Editing a nanobody against an acylphosphatase

The target is an acylphosphatase from the PVC group of bacteria, possibly one domain of the protein: MPLVRRRYFFSGHVQGVGFRATCRHLAGGYQVLGHVRNLSDGRVELLAEGSSAEIDRLIEAIKSEMGHYIRETTVHDEPCGEPALTSFAIRL

The starting binder is a nanobody of 116 residues: EVQLVESGGGLVQAGGSLRLFCAASGFTVSESFIAWLRQAPGKRREWVALIAPSGWTDYADSVKDRFTISRDNAKNTVSLQMNSLKPEDTAIYFCAREGEGDGDLWGQGTQVTVSS

Co-folded model of the target and the binder:
């Protein structure tokens, strides 16, 4: 299964509502590495590396639980492997 | 006024135990995500443990099975039981509420020092 790396940006009322904690909690159920962090512009950044199917399942789970807070989601593909990822973490 | 206050820090021998407390005023802890974080000298602040409003908990890999986060709704407090302490656990420990926009609500921190 080819690995892909994707960077998601979530906008809306996504800070101060447990969004990062929920992302990390849900990520434990999927084969996805990466991180989630608040940005100073009010968005949340989520970096995900895994198979496209596993990443899609994680994103669907996040939207199912927190979608009412999300106004817009954007995504960008990135090359895998740099920097290497070993876990899914909240970054401060 | 909305406030978090940490207590329970101190000096402890490696292998020992310590219990930290986080007292909240101005809001109800059971309605918030509450986390413990720590910062060792010269290191970035790291996430340690978290309890969700629903009660589920999560831990950093480095403390899993040694630390336990819990909540006492009657006292409006969150605690961190720390067992099998190691010198690498030495840090200032903070409790925090998940932020409300302009930043997370933080306490002042409590020092934990683990001697070998």

The target site comprises a loop from Gln15 to Gly18, a helix spanning Arg20 to His25, the strand residue Asn38, and the tail from Thr86 to Leu92. Numbering runs sequentially along each chain and follows no antibody scheme. Every structure and every effect on binding described here comes from computation, not from experiment. The starting nanobody, which the model cannot place reliably on the target, is the initial running best.

The first variant puts arginine in place of Asp58 in the binder's CDR2 and histidine in place of Asp104 in CDR3. It underperforms in silico. Two negative charges go and a positive one arrives, but with no dependable pose before or after, contacts cannot explain the result.

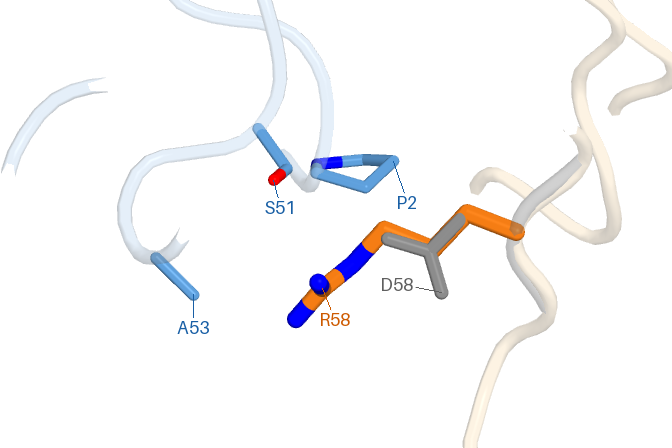
Arginine in place of Asp58 with target Pro2, Ser51 and Ala53, the old binder laid onto the new pose; close-ups show old side chains gray, new ones orange and target residues blue. These views use one predicted model apiece and draw its polar contacts as dashes; only those that persist from model to model count as bonds in the text.

Arginine in place of Leu50 and serine in place of Asp58, both in CDR2, give a predicted loss. A hydrophobic side chain becomes charged and an acid becomes neutral, and the placement stays too uncertain to say which matters.

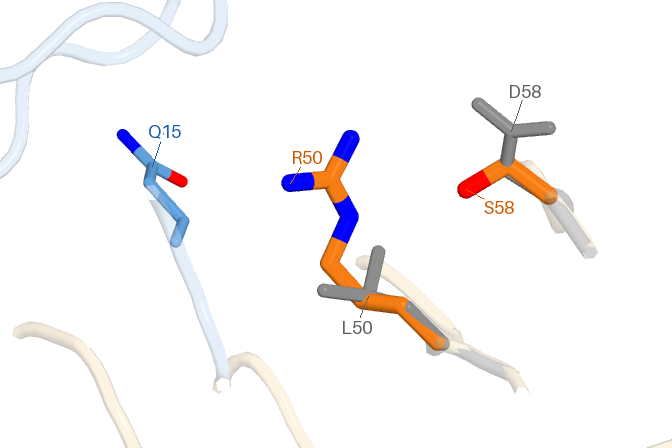
Arginine in place of Leu50 and serine in place of Asp58 with target Gln15, the old binder laid onto the new pose.

With serine in place of Trp56 in CDR2 and isoleucine in place of Gly99 in CDR3, the nanobody is less likely to bind, by the model. Losing a broad ring or crowding a flexible loop could each be costly, though there are no reliable contacts to consult.

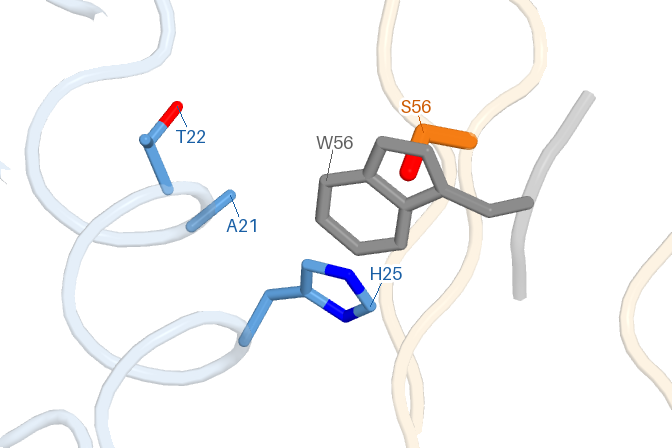
Serine in place of Trp56, with target Ala21, Thr22 and His25.

Aspartate in place of Glu98 in CDR3 leaves the prediction about level. The edit keeps the charge and shortens the side chain by one carbon. The pose remains unresolved, and the variant is set aside.

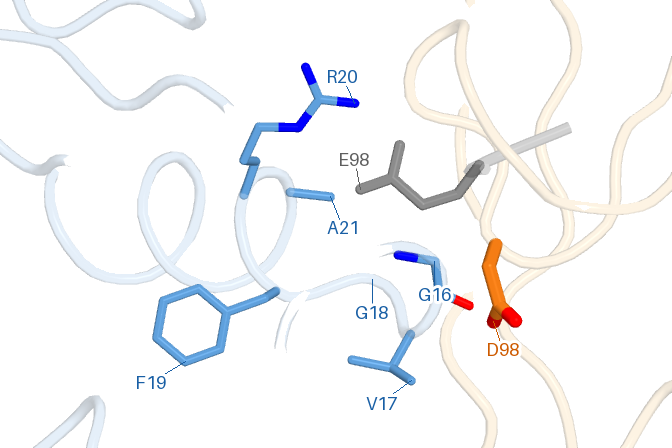
Aspartate in place of Glu98, with target residues Gly16 through Ala21.

Next comes tyrosine in place of both Trp56 and Asp58, and this variant falls behind in the prediction. CDR2 now offers two aromatic rings and one acid fewer, yet still finds no settled position on the target.

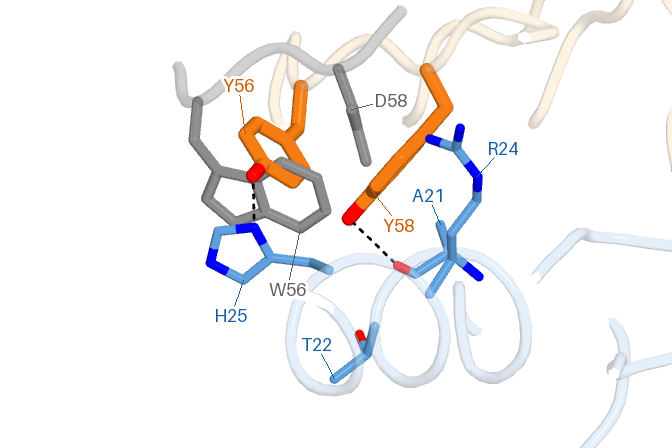
Tyrosines in place of Trp56 and Asp58, with target Ala21, Thr22, Arg24 and His25.

Alanine in place of Phe33 in CDR1, together with aspartate in place of Gly99, underperforms in silico. The pair removes a ring and adds a charge. Without a credible pose their effects cannot be separated, and the starting design remains the running best.

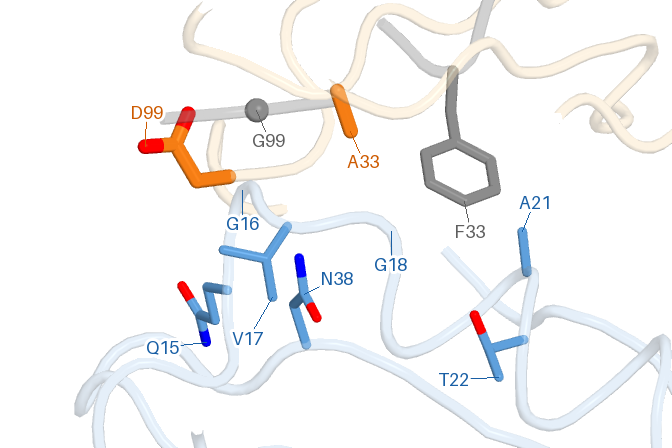
Alanine in place of Phe33 and aspartate in place of Gly99, with target Gln15 to Gly18, Ala21, Thr22 and Asn38.

Isoleucine in place of Leu50 and glutamate in place of Asp58 bring a predicted gain, and this variant becomes the running best. The model now places the binder with confidence. Ile50 rests against the target's Ala21, while Glu58 lies against the target's His25 and hydrogen-bonds to it. Both edits preserve chemistry and alter shape: isoleucine branches nearer the backbone, which may suit alanine's small methyl group, and glutamate reaches farther than aspartate. Since they arrive together, neither can take sole credit.

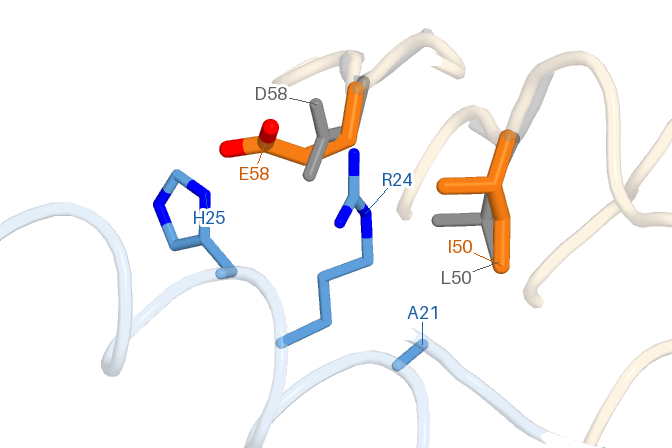
Isoleucine in place of Leu50 and glutamate in place of Asp58, with target Ala21, Arg24 and His25.

Phenylalanine in place of Gly103 in CDR3 makes little predicted difference. The glycine has no lasting contact, and the ring only grazes the target's Arg20 and Leu92. Backbone hydrogen bonds do appear nearby, from binder Gly101 to target Gln15 and Asn38 and from binder Asp102 to target Arg20. They yield no clear advantage, so the edit is not kept.

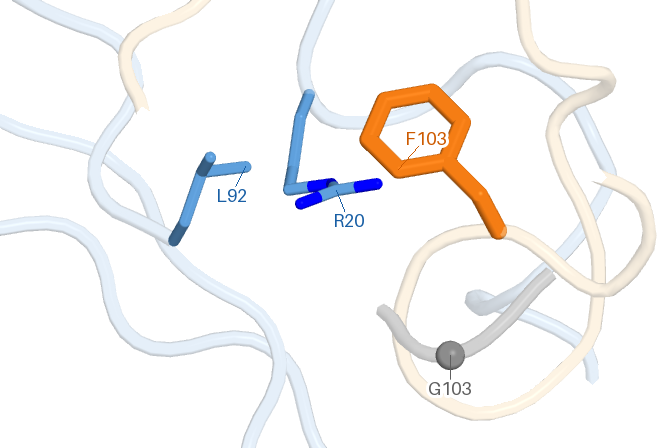
Phenylalanine in place of Gly103 with target Arg20 and Leu92, the old binder laid onto the new pose.

Aspartate in place of Trp56, phenylalanine in place of Tyr59 in CDR2 and asparagine in place of Gly99 produce a large predicted loss. In the running best, Trp56 covers the target's Ala21, Thr22 and His25, the Tyr59 backbone hydrogen-bonds to target Arg24, and Gly99 skims target Gln15 to Val17. The variant has no reliable pose. Phenylalanine could retain a backbone bond, so exchanging the large ring at 56 for a small acid is the stronger suspect, though it is not isolated here.

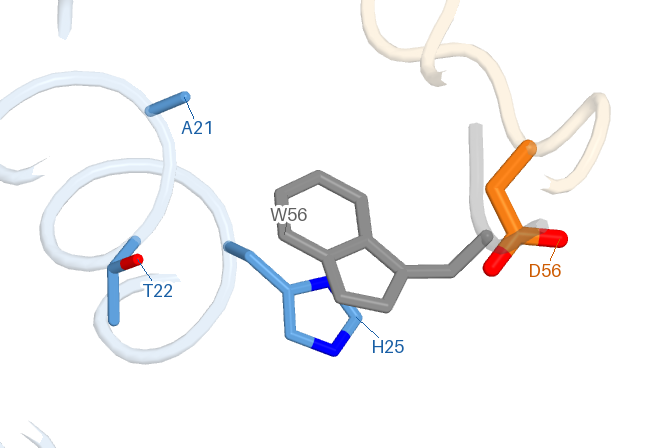
Aspartate in place of Trp56, with target Ala21, Thr22 and His25.

With threonine in place of Asp102 in CDR3, the model finds binding about as likely as before. Asp102 forms a salt bridge with the target's Arg20, whereas threonine makes no persistent contact. The bridge seems dispensable in this design, perhaps because binder Glu98 also pairs with that arginine. The running best keeps its aspartate.

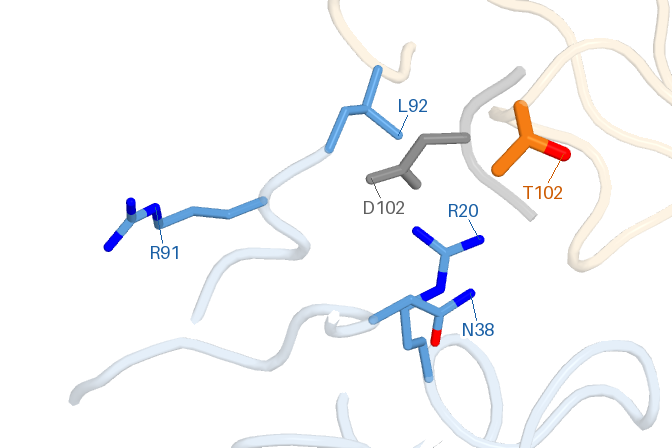
Threonine in place of Asp102, with target Arg20, Asn38, Arg91 and Leu92.

Proline in place of Phe33 comes out far behind in the prediction. The phenyl ring lies over the target's Gly18 and Ala21, whose small size lets a flat side chain approach closely. With proline the pose becomes uncertain, probably because it cannot cover that surface, and it may also distort the binder's backbone.

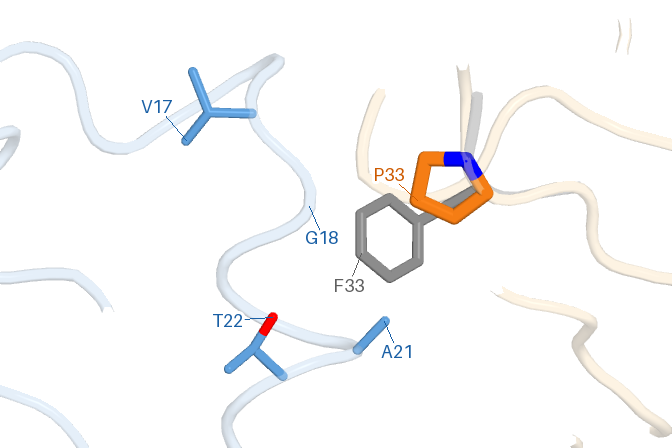
Proline in place of Phe33 with target Val17, Gly18, Ala21 and Thr22, the variant laid onto the earlier design's pose.

Threonine in place of Trp56 makes the nanobody much less likely to bind, by the model. The packing across target Ala21, Thr22 and His25 gives way to an unsettled pose. This single edit isolates the position and suggests that the helix needs tryptophan's breadth, consistent with the predicted losses of the variants carrying serine, tyrosine or aspartate here.

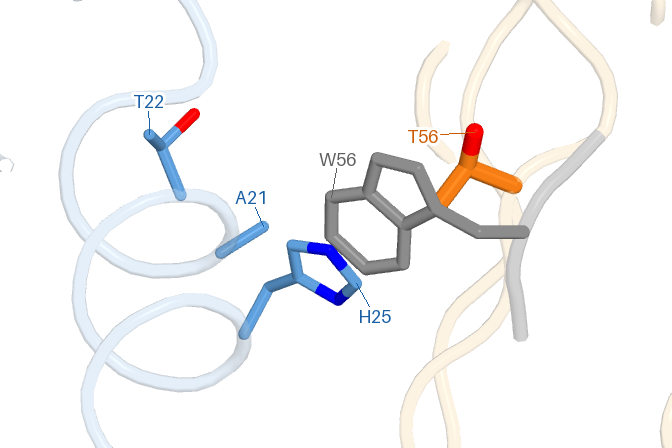
Threonine in place of Trp56, with target Ala21, Thr22 and His25.

Glutamine in place of Glu58 gives a predicted loss. Glutamate touches and hydrogen-bonds to the target's His25, while the glutamine variant cannot be placed with confidence. The two side chains are nearly the same size, so the negative charge probably matters, plausibly because the target's positive Arg24 is next door. Charge alone may not suffice, since the starting design has the shorter aspartate here.

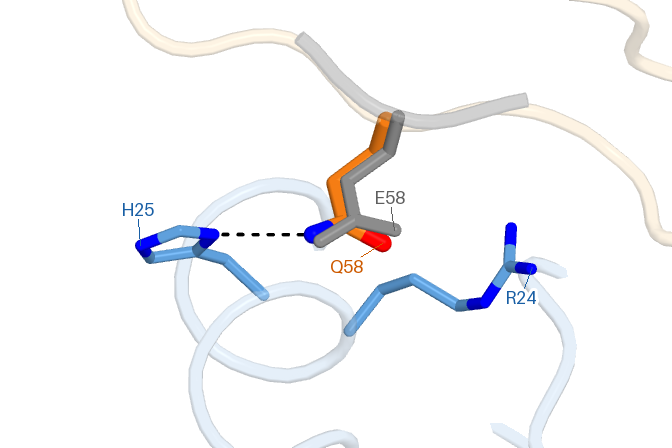
Glutamine in place of Glu58, with target Arg24 and His25.

Aspartate in place of both Gly99 and Glu100 in CDR3 performs about evenly with the running best in silico. Where Gly99 only skims the target loop, Asp99 presses against Gly16 and forms a hydrogen bond with it, backbone to backbone. Meanwhile position 100 loses its faint touch on target Gly16. The changes may offset each other or simply matter little, and neither is carried forward.

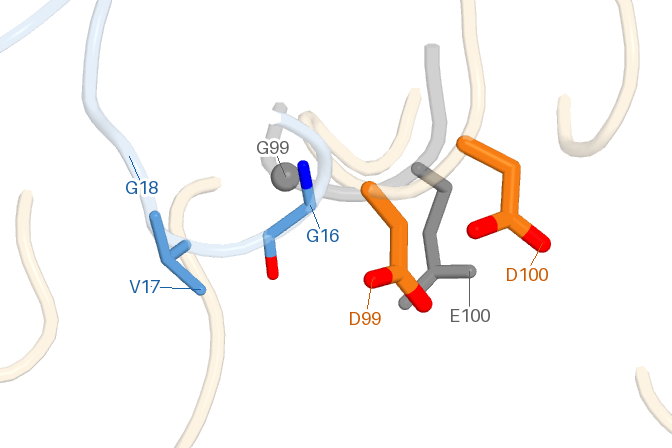
Aspartates in place of Gly99 and Glu100, with target Gly16, Val17 and Gly18.

The next variant combines tyrosine in place of Phe33, aspartate in place of Glu98 and phenylalanine in place of Gly103. It outperforms the running best in silico and replaces it. Tyr33 preserves the ring contact with target Gly18 and Ala21. Asp98 retains the salt bridge to target Arg20 and adds a hydrogen bond to the Gly18 backbone, which its shorter reach may suit. Phe103 supplies hydrophobic contact with target Leu92 where glycine offered none.

The rest of CDR3 also engages more closely: the backbones of Gly99 and Gly101 bond to target Asn38 and Gln15 respectively, and Glu100 leans on Gln15. Asp98 and Phe103 each changed little when tried alone, Asp98 in the starting design. The predicted gain may therefore come from the combination or from the tyrosine, which is never tested by itself.

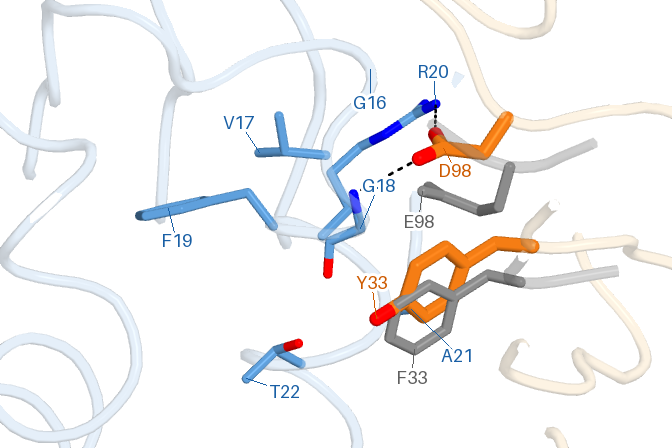
Tyrosine in place of Phe33 and aspartate in place of Glu98, with target residues Gly16 through Thr22.

Leucine in place of Ile50 and asparagine in place of Asp102 underperform by a wide margin in silico. Beforehand, Ile50 touches target Ala21, and Asp102 holds target Arg20 by a salt bridge and a backbone hydrogen bond while resting on Leu92. Afterwards no pose is dependable. Threonine's earlier tolerance at 102 casts suspicion on the leucine, but Asp102 has more contacts in this design, so either edit could be responsible.

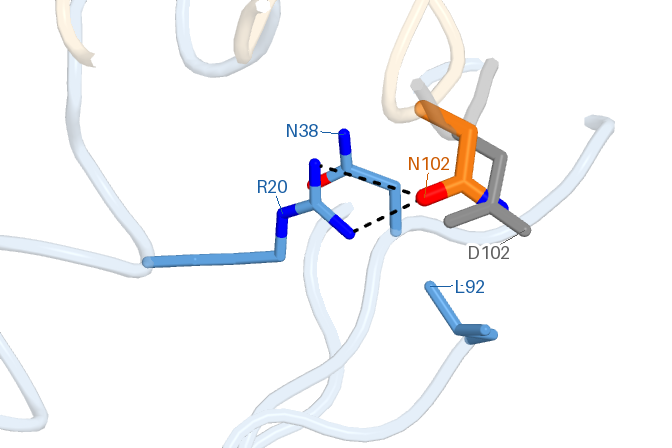
Asparagine in place of Asp102, with target Arg20, Asn38 and Leu92.

Tryptophan in place of Tyr33, serine in place of Gly101 in CDR3 and glutamate in place of Asp102 lead to a large predicted loss. The model no longer supports the ring contact with target Gly18 and Ala21, the Gly101 backbone bonds to target Gln15 and Asn38, or the acid's hold on target Arg20. Each edit enlarges a residue, so crowding is plausible, though it cannot be pinned on one.

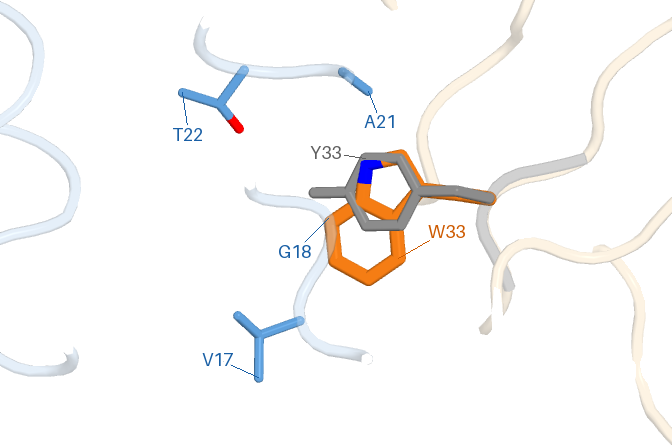
Tryptophan in place of Tyr33, with target Val17, Gly18, Ala21 and Thr22.

With histidine in place of Tyr59 and glutamate in place of Gly99, the nanobody is far less likely to bind, by the model. The original residues use their backbones to bond to target Arg24 and Asn38 respectively, and the variant lacks a trustworthy pose. New side chains can disturb such bonds by shifting a loop. Still, aspartate was accommodated at 99 in an earlier design, so glycine is not proven essential.

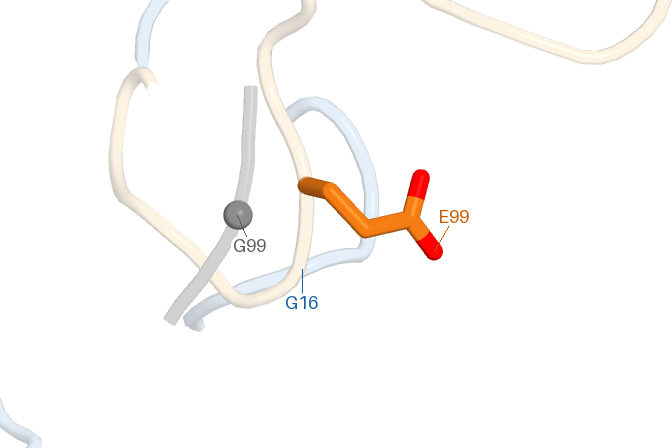
Glutamate in place of Gly99, with target Gly16.

Proline in place of Glu100 comes out far ahead in the prediction and becomes the running best. Glutamate leans on the target's Gln15, whereas proline only brushes Gln15 and Gly16, so direct contacts do not explain the result. Proline restricts the backbone and may hold this glycine-rich loop in a shape that fits the target. Removing one charge from an acidic loop could also help.

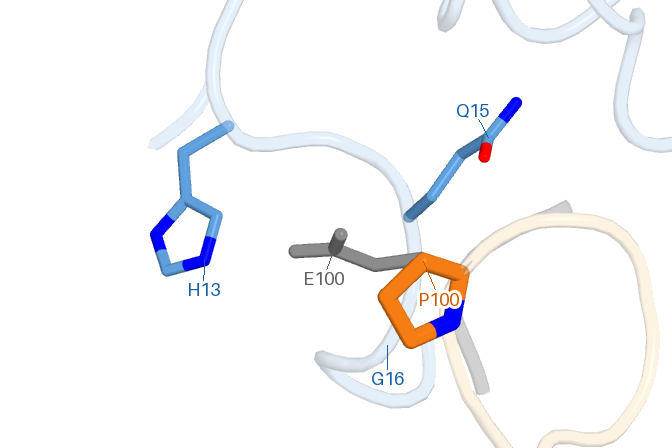
Proline in place of Glu100, with target His13, Gln15 and Gly16.

That variant is the best overall, far ahead of the start in the prediction and with a confidently modelled interface. It carries Tyr33, Ile50, Glu58, Asp98, Pro100 and Phe103: EVQLVESGGGLVQAGGSLRLFCAASGFTVSESYIAWLRQAPGKRREWVAIIAPSGWTEYADSVKDRFTISRDNAKNTVSLQMNSLKPEDTAIYFCARDGPGDFDLWGQGTQVTVSS

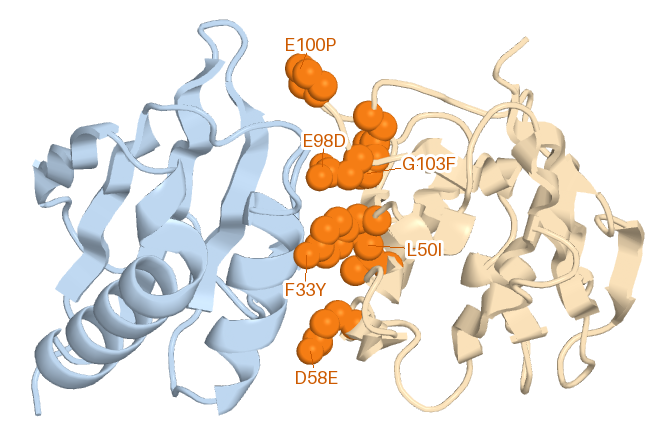
The whole final complex, with the target pale blue, the binder pale orange and the side chains that differ from the start as orange spheres.

For this target, the predictions favor a binder that covers the small residues at Gly18, Ala21 and Thr22 with closely fitted side chains: a single aromatic ring at binder position 33, isoleucine at 50 and tryptophan at 56. They favor acids facing the target's arginines. Binder Glu58 bridges to Arg24 and bonds to His25, framework Asp61 also pairs with Arg24, and Asp98 and Asp102 flank Arg20.

At the target's tail the modelled contacts are largely hydrophobic, with binder Phe103 and framework Leu37 and Arg45 against Leu92, and framework Trp47 against Ile90 and Arg24. Binder Arg44 sits near the like-charged target Arg91, a possible liability that remains untested. In CDR3 the predictions favor proline at 100, between glycines whose backbones bond to target Asn38 and Gln15. The clearest things to avoid are a small side chain at 56, proline at 33 and loss of the charge at 58, with more tentative evidence against returning to leucine at 50 or enlarging positions 33, 101 and 102 together.